Questions and answers on a minibinder for a DUF4156 domain-containing protein

The target is a DUF4156 domain-containing protein from Avibacterium paragallinarum.

Target sequence: MRKAILKLILTSSPILLSGCVSFPEYRPIQLTNEAKSITTTDATPYGCKSLGDIEGEDMLSSQEMAYQVTFEMLRKSAFNDLRNNAVHIVGANKLGVLKINSSRKSCFTKDCQPVLPKSYWFSASVFSCGDK

Starting binder: QYTLDELLEEAFKQYKKLNGGKPFKVYTADEYASNNEKYVDIEKVKSLSKEAKEAILYRLIFKLKQQ

This is the structural model for those sequences.
Amino acid sequence: MRKAILKLILTSSPILLSGCVSFPEYRPIQLTNEAKSITTTDATPYGCKSLGDIEGEDMLSSQEMAYQVTFEMLRKSAFNDLRNNAVHIVGANKLGVLKINSSRKSCFTKDCQPVLPKSYWFSASVFSCGDK
Amino acid sequence: QYTLDELLEEAFKQYKKLNGGKPFKVYTADEYASNNEKYVDIEKVKSLSKEAKEAILYRLIFKLKQQ
Repeated sequence: MRKAILKLILTSSPILLSGCVSFPEYRPIQLTNEAKSITTTDATPYGCKSLGDIEGEDMLSSQEMAYQVTFEMLRKSAFNDLRNNAVHIVGANKLGVLKINSSRKSCFTKDCQPVLPKSYWFSASVFSCGDK
Repeated sequence: QYTLDELLEEAFKQYKKLNGGKPFKVYTADEYASNNEKYVDIEKVKSLSKEAKEAILYRLIFKLKQQ
């Protein structure tokens, strides 16, 4: 009984969950057209106005079908989120520059053993460096 | 009524059966840097948090559905 029910769940799981089978799939954060002008710097840019610090992040749910998601994919997505957030502060008509303060990645598991990517996160200082 | 551990145990068994006796692979921290996968023992998975167990289960279900 128990093994037969479990086999039914594993081999025909979609039927038991719903009549329309759909597992959430990972969708990376897309860079907006306005944010494409946001660049980075290694040092505090000369002659720019500091607008404070912001964050960018992408984080998976444990229930997403994320087998193919790597830390590099999460990093790119989190960086898009960071630049999107920056343009909201800088404004679309200004030259926005980011100085990365720190980055962090996390796993669903303690000590990343095994490695199950969960999130990537950035902190950055935002600067307005004049009109576009 | 199945526990999460019981579902994981059966999912690992089904995966191994359908994949020529090979266990399910996940990355280790070192192997992720090299983009490699490594086999993970079901008993090690049972010691993980509920969130980590769910993440593994959903990956197993995804792979099983591809077959």

Every structure and every outcome below is computed by a structural model rather than measured, so treat each effect as likely but unverified.

Take the starting binder as the first parent, the design each mutant is compared with. Does mutating leucine 48 to tryptophan, phenylalanine 62 to tyrosine and lysine 65 to glutamine cost us anything in binding to the target? No, the mutant is predicted to gain binding, by a large margin, and it becomes the new parent. The model could not place the starting binder with any assurance, so there are no old contacts to compare. Now Trp48, in a binder loop, lies against the target's Thr109, Pro114 and Leu116. On binder helix 3, Tyr62 meets the target's Phe23, Ala66 and Tyr67, and Gln65 rests on its Val21. Broad aromatic side chains probably suit these largely greasy surfaces, but the three mutations are not separated.

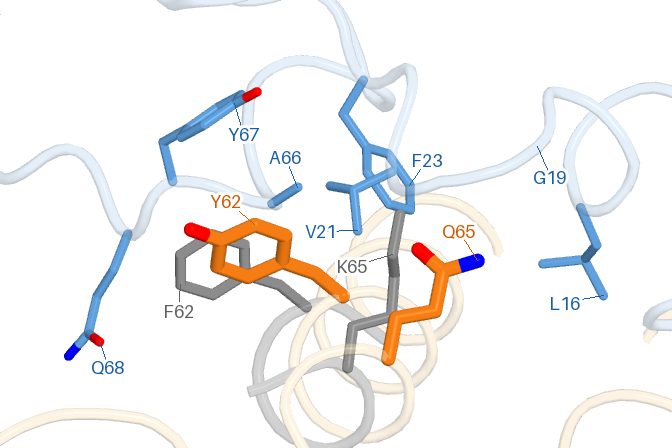
Close-up of lysine 65 to glutamine and phenylalanine 62 to tyrosine, with the old side chains gray, the new ones orange and target residues including Val21, Phe23, Ala66 and Tyr67 blue. In every panel, a dashed line is a polar contact in that particular model; the discussion ignores those that don't recur across predictions.

Do the mutations valine 26 to glutamine, glutamate 51 to tryptophan and alanine 55 to glutamate do anything to binding at all? Yes, together they are predicted to weaken it greatly, so the parent stays. In the parent, Val26 on strand 1 covers the target's Pro114 and Leu116. On helix 3, Glu51 forms a salt bridge with the target's Lys118 and also touches Phe108, while Ala55 sits against Met65 and Phe108. The mutant has no trustworthy placement, so its new contacts can't be read. One likely factor is the loss of Glu51's negative charge opposite Lys118, though no single mutation can be blamed.

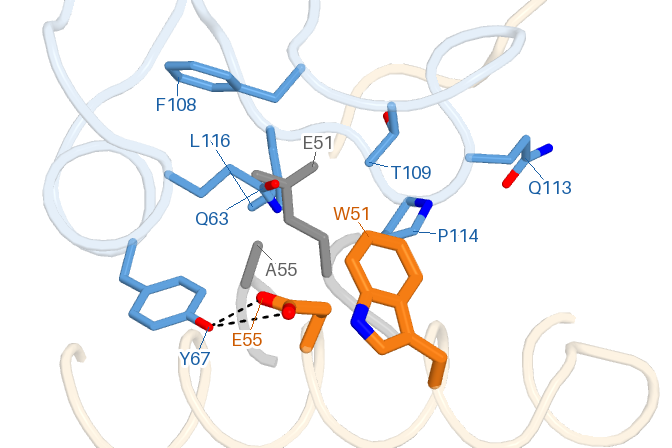
Close-up of alanine 55 to glutamate and glutamate 51 to tryptophan, with target residues including Phe108, Pro114 and Leu116.

Would swapping the parent for the mutant with lysine 13 to aspartate and isoleucine 61 to serine improve our hit against the target? No, it's predicted to be a lateral change, and the parent is kept. Residue 13, on helix 1, has no steady target contact before or after. On helix 3, Ile61 touches the target's Leu16 and Phe23, while Ser61 keeps only Phe23, as might be expected of a smaller, polar side chain. The binder also shifts: Tyr27 and Glu51 gain backbone hydrogen bonds to the target's Val115 and Ser62, while Val26 loses Leu116 and Tyr32 loses Val115. These gains and losses may roughly cancel.

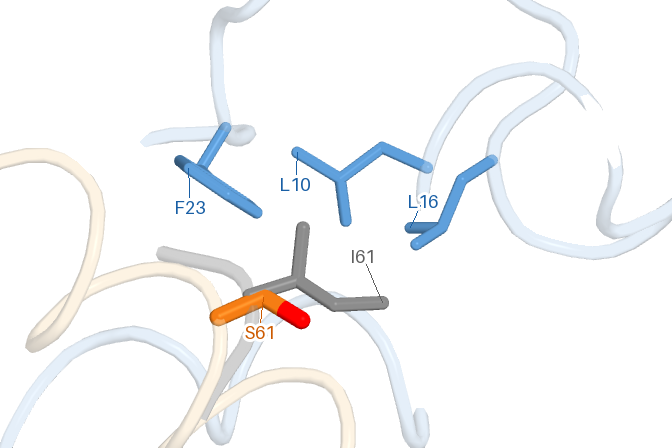
Close-up of isoleucine 61 to serine, with the target's Leu10, Leu16 and Phe23.

Would alanine 52 to leucine be considered an affinity-maturing change? No, it's predicted to erode affinity severely, and the parent stays. Ala52, on helix 3, nestles against the target's Phe108 and Thr109. With leucine there, the model no longer finds a placement it trusts. This mutation is made alone, so the predicted loss belongs to it. The likely reason is size: leucine is bulkier than alanine, and there may be no room for it here.

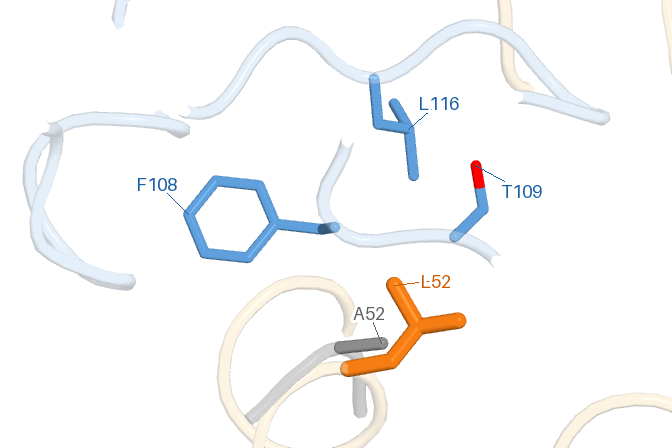
Close-up of alanine 52 to leucine, with the target's Phe108, Thr109 and Leu116.

Explain what glutamate 10 to serine, alanine 55 to proline and arginine 59 to tyrosine do to the binding of the binder. Together they are predicted to impair it badly, so the parent remains. In the parent, Glu10 on helix 1 rests on the target's Leu6. On helix 3, Ala55 touches Met65 and Phe108, and the side chain of Arg59 hydrogen-bonds to the backbone of Met65. None of this can be traced in the mutant, which has no reliable placement. Proline is a poor fit within a helix, so it is a natural suspect, but the set doesn't isolate it.

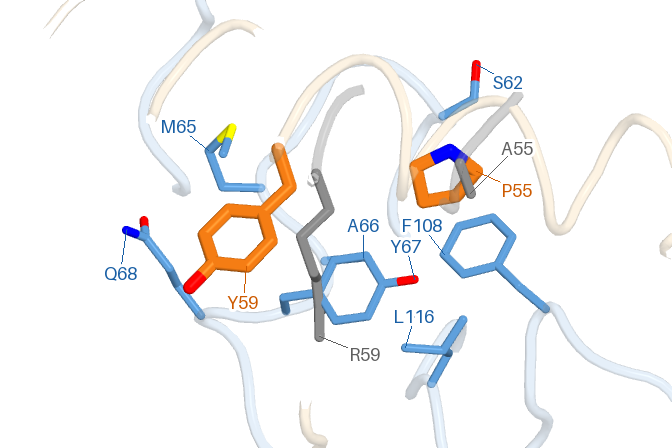
Close-up of alanine 55 to proline and arginine 59 to tyrosine, with target residues including Met65, Ala66 and Phe108.

Identify the impact of tyrosine 2 to tryptophan on the binding strength of this binder. Binding strength is predicted to be essentially unaffected, and the parent is kept. Tyr2, in a loop near the start of the binder, leans on the target's Ile5 and Ile9. Trp2 holds no steady contact, and the binder shifts in its seat. Since the prediction hardly moves, those two contacts probably contribute little.

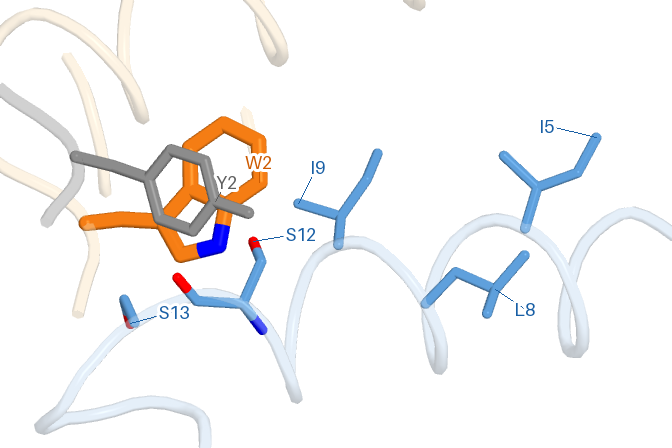
Close-up of tyrosine 2 to tryptophan, with target residues including Ile5, Leu8 and Ile9.

Does mutating glutamate 51 to arginine, tyrosine 62 to asparagine and glutamine 65 to histidine cost us anything in binding to the target? Yes, much of the binding is predicted to be lost, and the parent stays. All three positions are on helix 3. The parent's Glu51 pairs with the target's Lys118, Tyr62 covers Phe23, Ala66 and Tyr67, and Gln65 rests on Val21. The mutant can't be placed with assurance. Arginine would bring a positive charge towards a lysine, which likely hurts, but the other two mutations may share the blame.

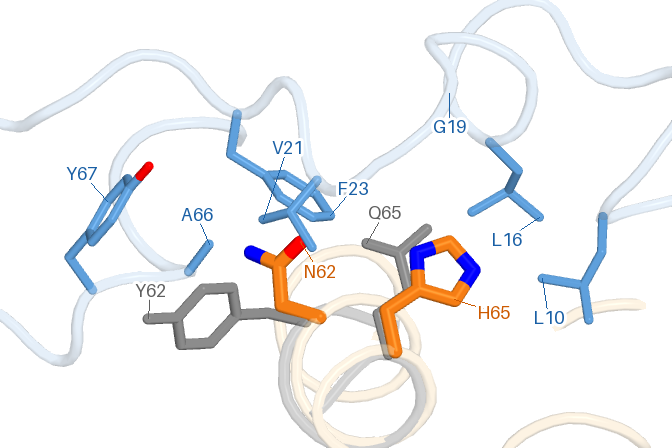
Close-up of glutamine 65 to histidine and tyrosine 62 to asparagine, laid onto the earlier design's pose, with target residues including Val21, Phe23 and Tyr67.

Do glutamate 10 to arginine, lysine 13 to asparagine and tyrosine 62 to glycine do anything to binding at all? Yes, the trio is predicted to weaken it, and the parent is kept. Arg10 gives up the target's Leu6 and only grazes Leu8, while residue 13 touches nothing steadily in either version. At position 62, tyrosine's contacts with Phe23 and Ala66 go, leaving glycine a faint touch on Met65 and Tyr67. Arg59 also loses its hydrogen bond to the backbone of Met65. Glycine has no side chain to cover this patch, which probably contributes to the loss.

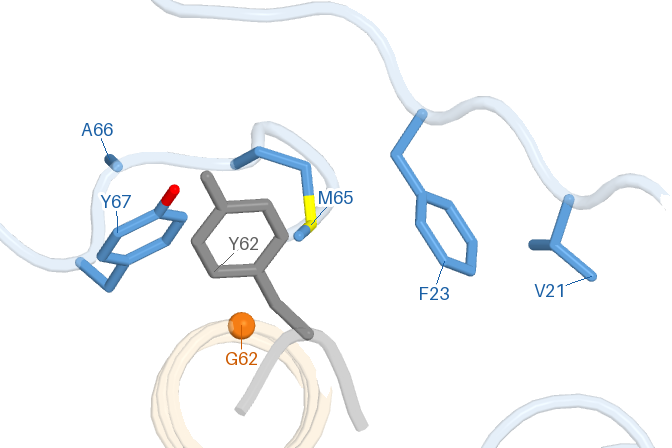
Close-up of tyrosine 62 to glycine, with target residues including Phe23, Ala66 and Tyr67.

Would swapping the parent for the mutant with alanine 55 to glycine and isoleucine 56 to methionine improve our hit against the target? Yes, the model predicts an improvement, and this mutant becomes the parent. Both positions are on helix 3. Ala55 touches the target's Met65 and Phe108, whereas Gly55 only skims Ser62 and Met65. Ile56 had little more than a brush with Leu116, but Met56 lies firmly against Met65, perhaps because its side chain is longer and more flexible. The two mutations arrive together, so neither can claim the gain.

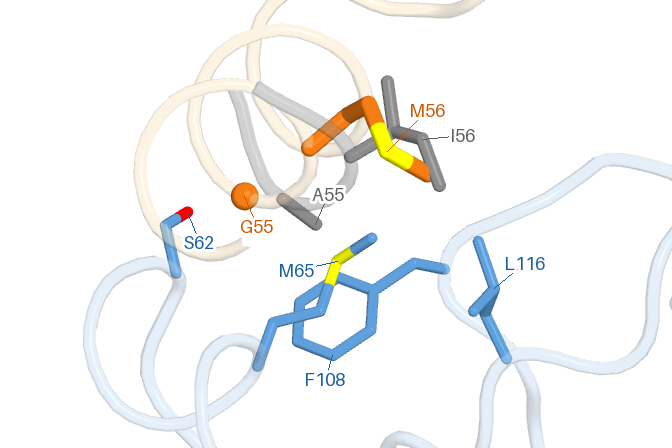
Close-up of alanine 55 to glycine and isoleucine 56 to methionine, with the target's Ser62, Met65, Phe108 and Leu116.

Would lysine 44 to glutamate be considered an affinity-maturing change? Yes, it's predicted to mature affinity, and the mutant is the new parent. Lys44, on helix 2, has no steady target contact, and Glu44 has only a slight one with Pro114. More changes elsewhere as the binder shifts: Asp30 forms a salt bridge with the target's Lys105, and the backbones of Tyr27 and Thr28 hydrogen-bond to Val115 and Gln113. In exchange, Val26 loses Leu116 and Tyr32 loses Phe71. The mutation is alone, so the predicted gain is its own, but the contacts at position 44 don't explain it.

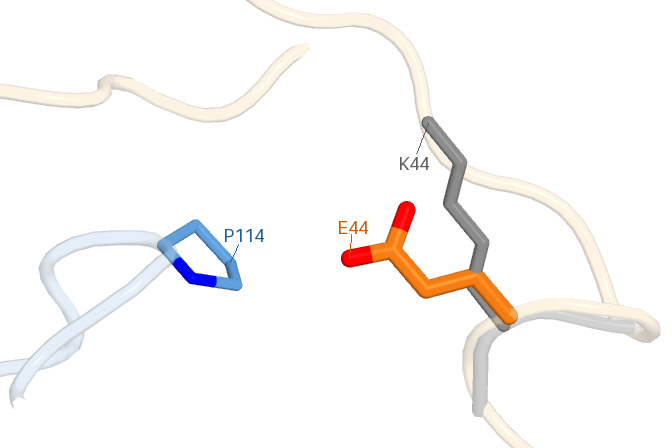
Close-up of lysine 44 to glutamate, with the target's Pro114.

Explain what glutamine 65 to lysine does to the binding of the binder. It's predicted to leave binding about unchanged, so the parent stays. In this parent, Gln65 on helix 3 rests on the target's Phe23. Lys65 keeps that contact and adds Ser18, while the binder's Leu7 picks up the target's Leu6. Keeping Phe23 covered may be why so little changes.

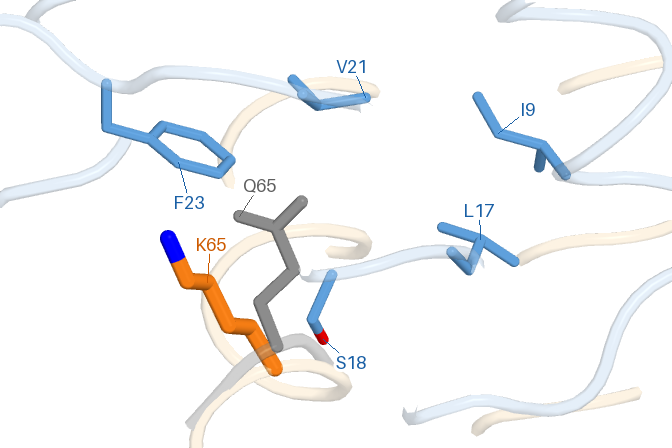
Close-up of glutamine 65 to lysine, with target residues including Ser18, Val21 and Phe23.

Identify the impact of glutamate 10 to aspartate, glutamine 14 to glutamate and valine 26 to isoleucine on the binding strength of this binder. Binding strength is predicted to decrease, and the parent is kept. The mutated positions look almost the same: residue 10 still skims the target's Leu10, residue 14 touches nothing steadily, and residue 26 still covers Pro114. The losses are elsewhere, in the backbone hydrogen bonds of Tyr27 and Thr28 and in Asp30's salt bridge with Lys105. Losing these polar links may explain the drop, but which mutation disturbs them is unclear.

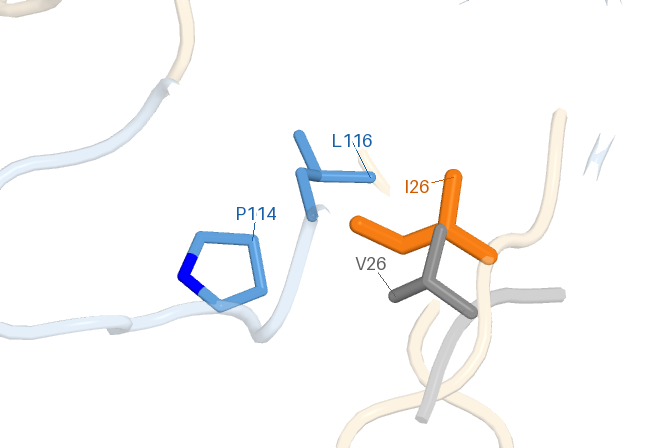
Close-up of valine 26 to isoleucine, with the target's Pro114 and Leu116.

Does mutating tyrosine 2 to phenylalanine, tryptophan 48 to tyrosine and alanine 52 to leucine cost us anything in binding to the target? Yes, a large loss of binding is predicted, and the parent stays. Tyr2 has no steady contact in this parent. Trp48 spans the target's Thr109, Pro114 and Leu116, and Ala52 sits against Phe108. The mutant has no dependable placement. Leucine 52 alone was predicted to be very damaging in an earlier parent, so its bulk is probably a large part of the problem; what tyrosine 48 adds is unknown.

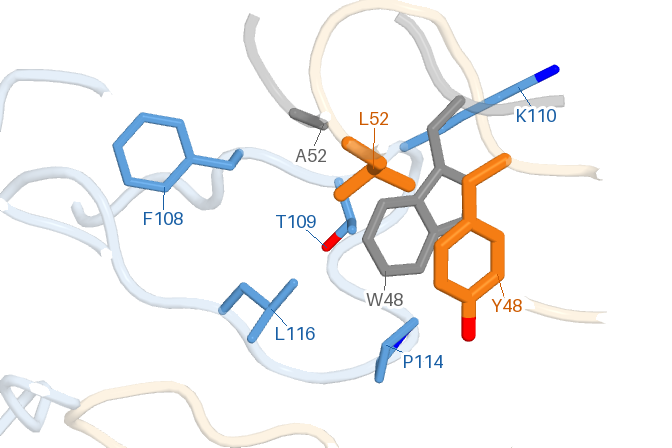
Close-up of tryptophan 48 to tyrosine and alanine 52 to leucine, laid onto the earlier design's pose, with target residues including Phe108, Thr109 and Pro114.

Do glutamate 10 to isoleucine, glycine 55 to alanine and lysine 63 to glutamine do anything to binding at all? Yes, they are predicted to weaken it, so the parent is kept. Ile10 settles on the target's Leu10, and Ala55 gains a backbone hydrogen bond with Ser62 as well as contact with Phe108. Gln63 trades Lys63's hydrogen bond to Gln68 for contact with Tyr67. Meanwhile Met56 loses Met65, Tyr58 loses Ser62, and Glu51 loses its backbone hydrogen bond to Ser62. With contacts both won and lost, the interface alone doesn't settle why the prediction falls.

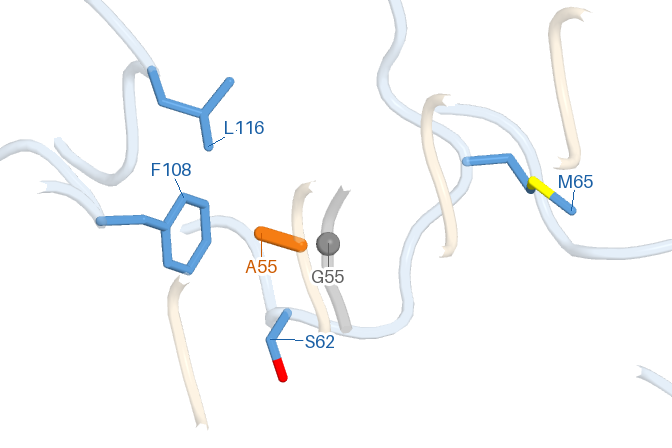
Close-up of glycine 55 to alanine, with the target's Ser62, Met65, Phe108 and Leu116.

Would swapping the parent for the mutant with tyrosine 27 to leucine, alanine 29 to aspartate and tryptophan 48 to leucine improve our hit against the target? No, it's predicted to be a serious setback, and the parent stays. Leu48 keeps the target's Thr109 but gives up Pro114 and Leu116. Residue 27 loses its backbone hydrogen bond with Val115, and residue 29 makes only faint contact in either version. Asp30 loses its salt bridge with Lys105, though Glu31 forms one instead. Leucine's smaller, non-aromatic side chain likely covers the loop less well than tryptophan, but the three mutations can't be told apart.

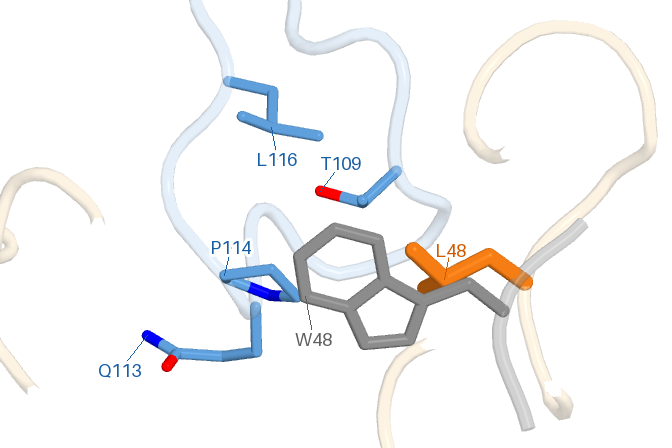
Close-up of tryptophan 48 to leucine, with the target's Thr109, Gln113, Pro114 and Leu116.

Would leucine 7 to isoleucine with aspartate 30 to tyrosine be considered an affinity-maturing change? No, the pair is predicted to erode affinity heavily, and the parent is kept. Residue 7, on helix 1, makes only light contact before and after. Asp30, in a loop, holds a salt bridge with the target's Lys105, whereas Tyr30 lies on Val115 instead. The backbone hydrogen bonds of Tyr27 and Thr28 disappear too. Tyrosine can't replace aspartate's negative charge beside a lysine, which is a plausible cause, though the pair is not separated.

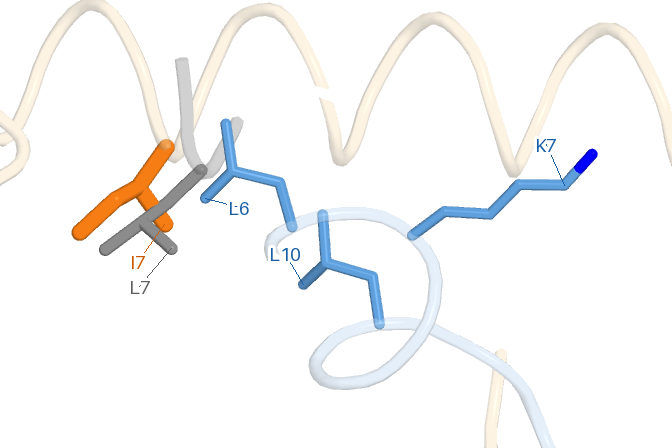
Close-up of leucine 7 to isoleucine, with the target's Leu6, Lys7 and Leu10.

Explain what glycine 55 to alanine, methionine 56 to isoleucine and glutamine 65 to lysine do to the binding of the binder. Together they are predicted to impair it strongly, so the parent stays. Ala55 gains the target's Ser62 and Phe108, but Ile56 swaps Met65 for Leu116. Lys65 still rests on Phe23, and alone it was predicted to be neutral. Arg59 loses its hydrogen bond to the backbone of Met65. Suspicion therefore falls on positions 55 and 56, where the mutant returns to the earlier residues, without showing which matters more.

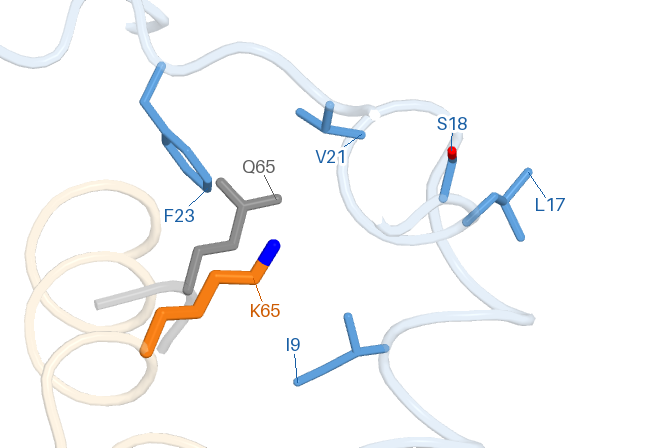
Close-up of glutamine 65 to lysine, with target residues including Ser18, Val21 and Phe23.

The best design overall is thus the last parent, which differs from the starting binder by glutamate 44, tryptophan 48, glycine 55, methionine 56, tyrosine 62 and glutamine 65. It is predicted to be far better than the start.

Final binder: QYTLDELLEEAFKQYKKLNGGKPFKVYTADEYASNNEKYVDIEEVKSWSKEAKEGMLYRLIYKLQQQ

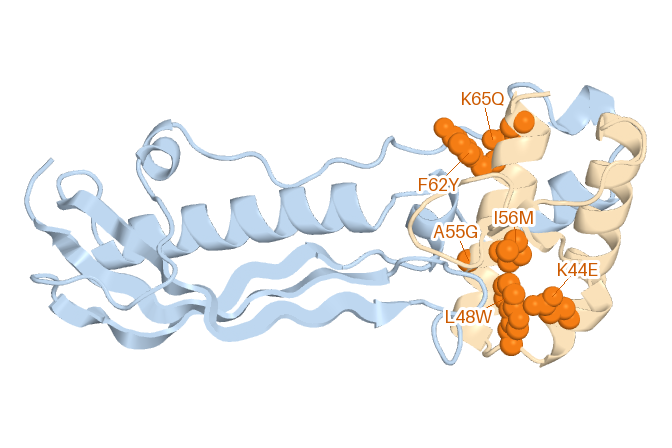
The whole final complex, with the target pale blue, the binder pale orange and the side chains that differ from the start shown as orange spheres.

What does this target want from a binder? The predictions favor a small residue at position 52, against Phe108; leucine there is the clearest thing to avoid. They favor negative charge facing the target's lysines, with Glu51 near Lys118 and Asp30 near Lys105, although every replacement at these positions came with other mutations. They also favor broad aromatics: Trp48 over Thr109, Pro114 and Leu116, and Tyr62 over Phe23, Ala66 and Tyr67. Valine at 26 suits Pro114, and glycine 55 with methionine 56 works as a pair, but these preferences too rest on grouped mutations. Glutamate 44 is favored on its own evidence, without a clear contact to explain it. Position 65 accepts glutamine or lysine, and position 2 seems to matter little. Proline at 55 and positive charge at 51 are best avoided, as each appeared only in a mutant predicted to do much worse.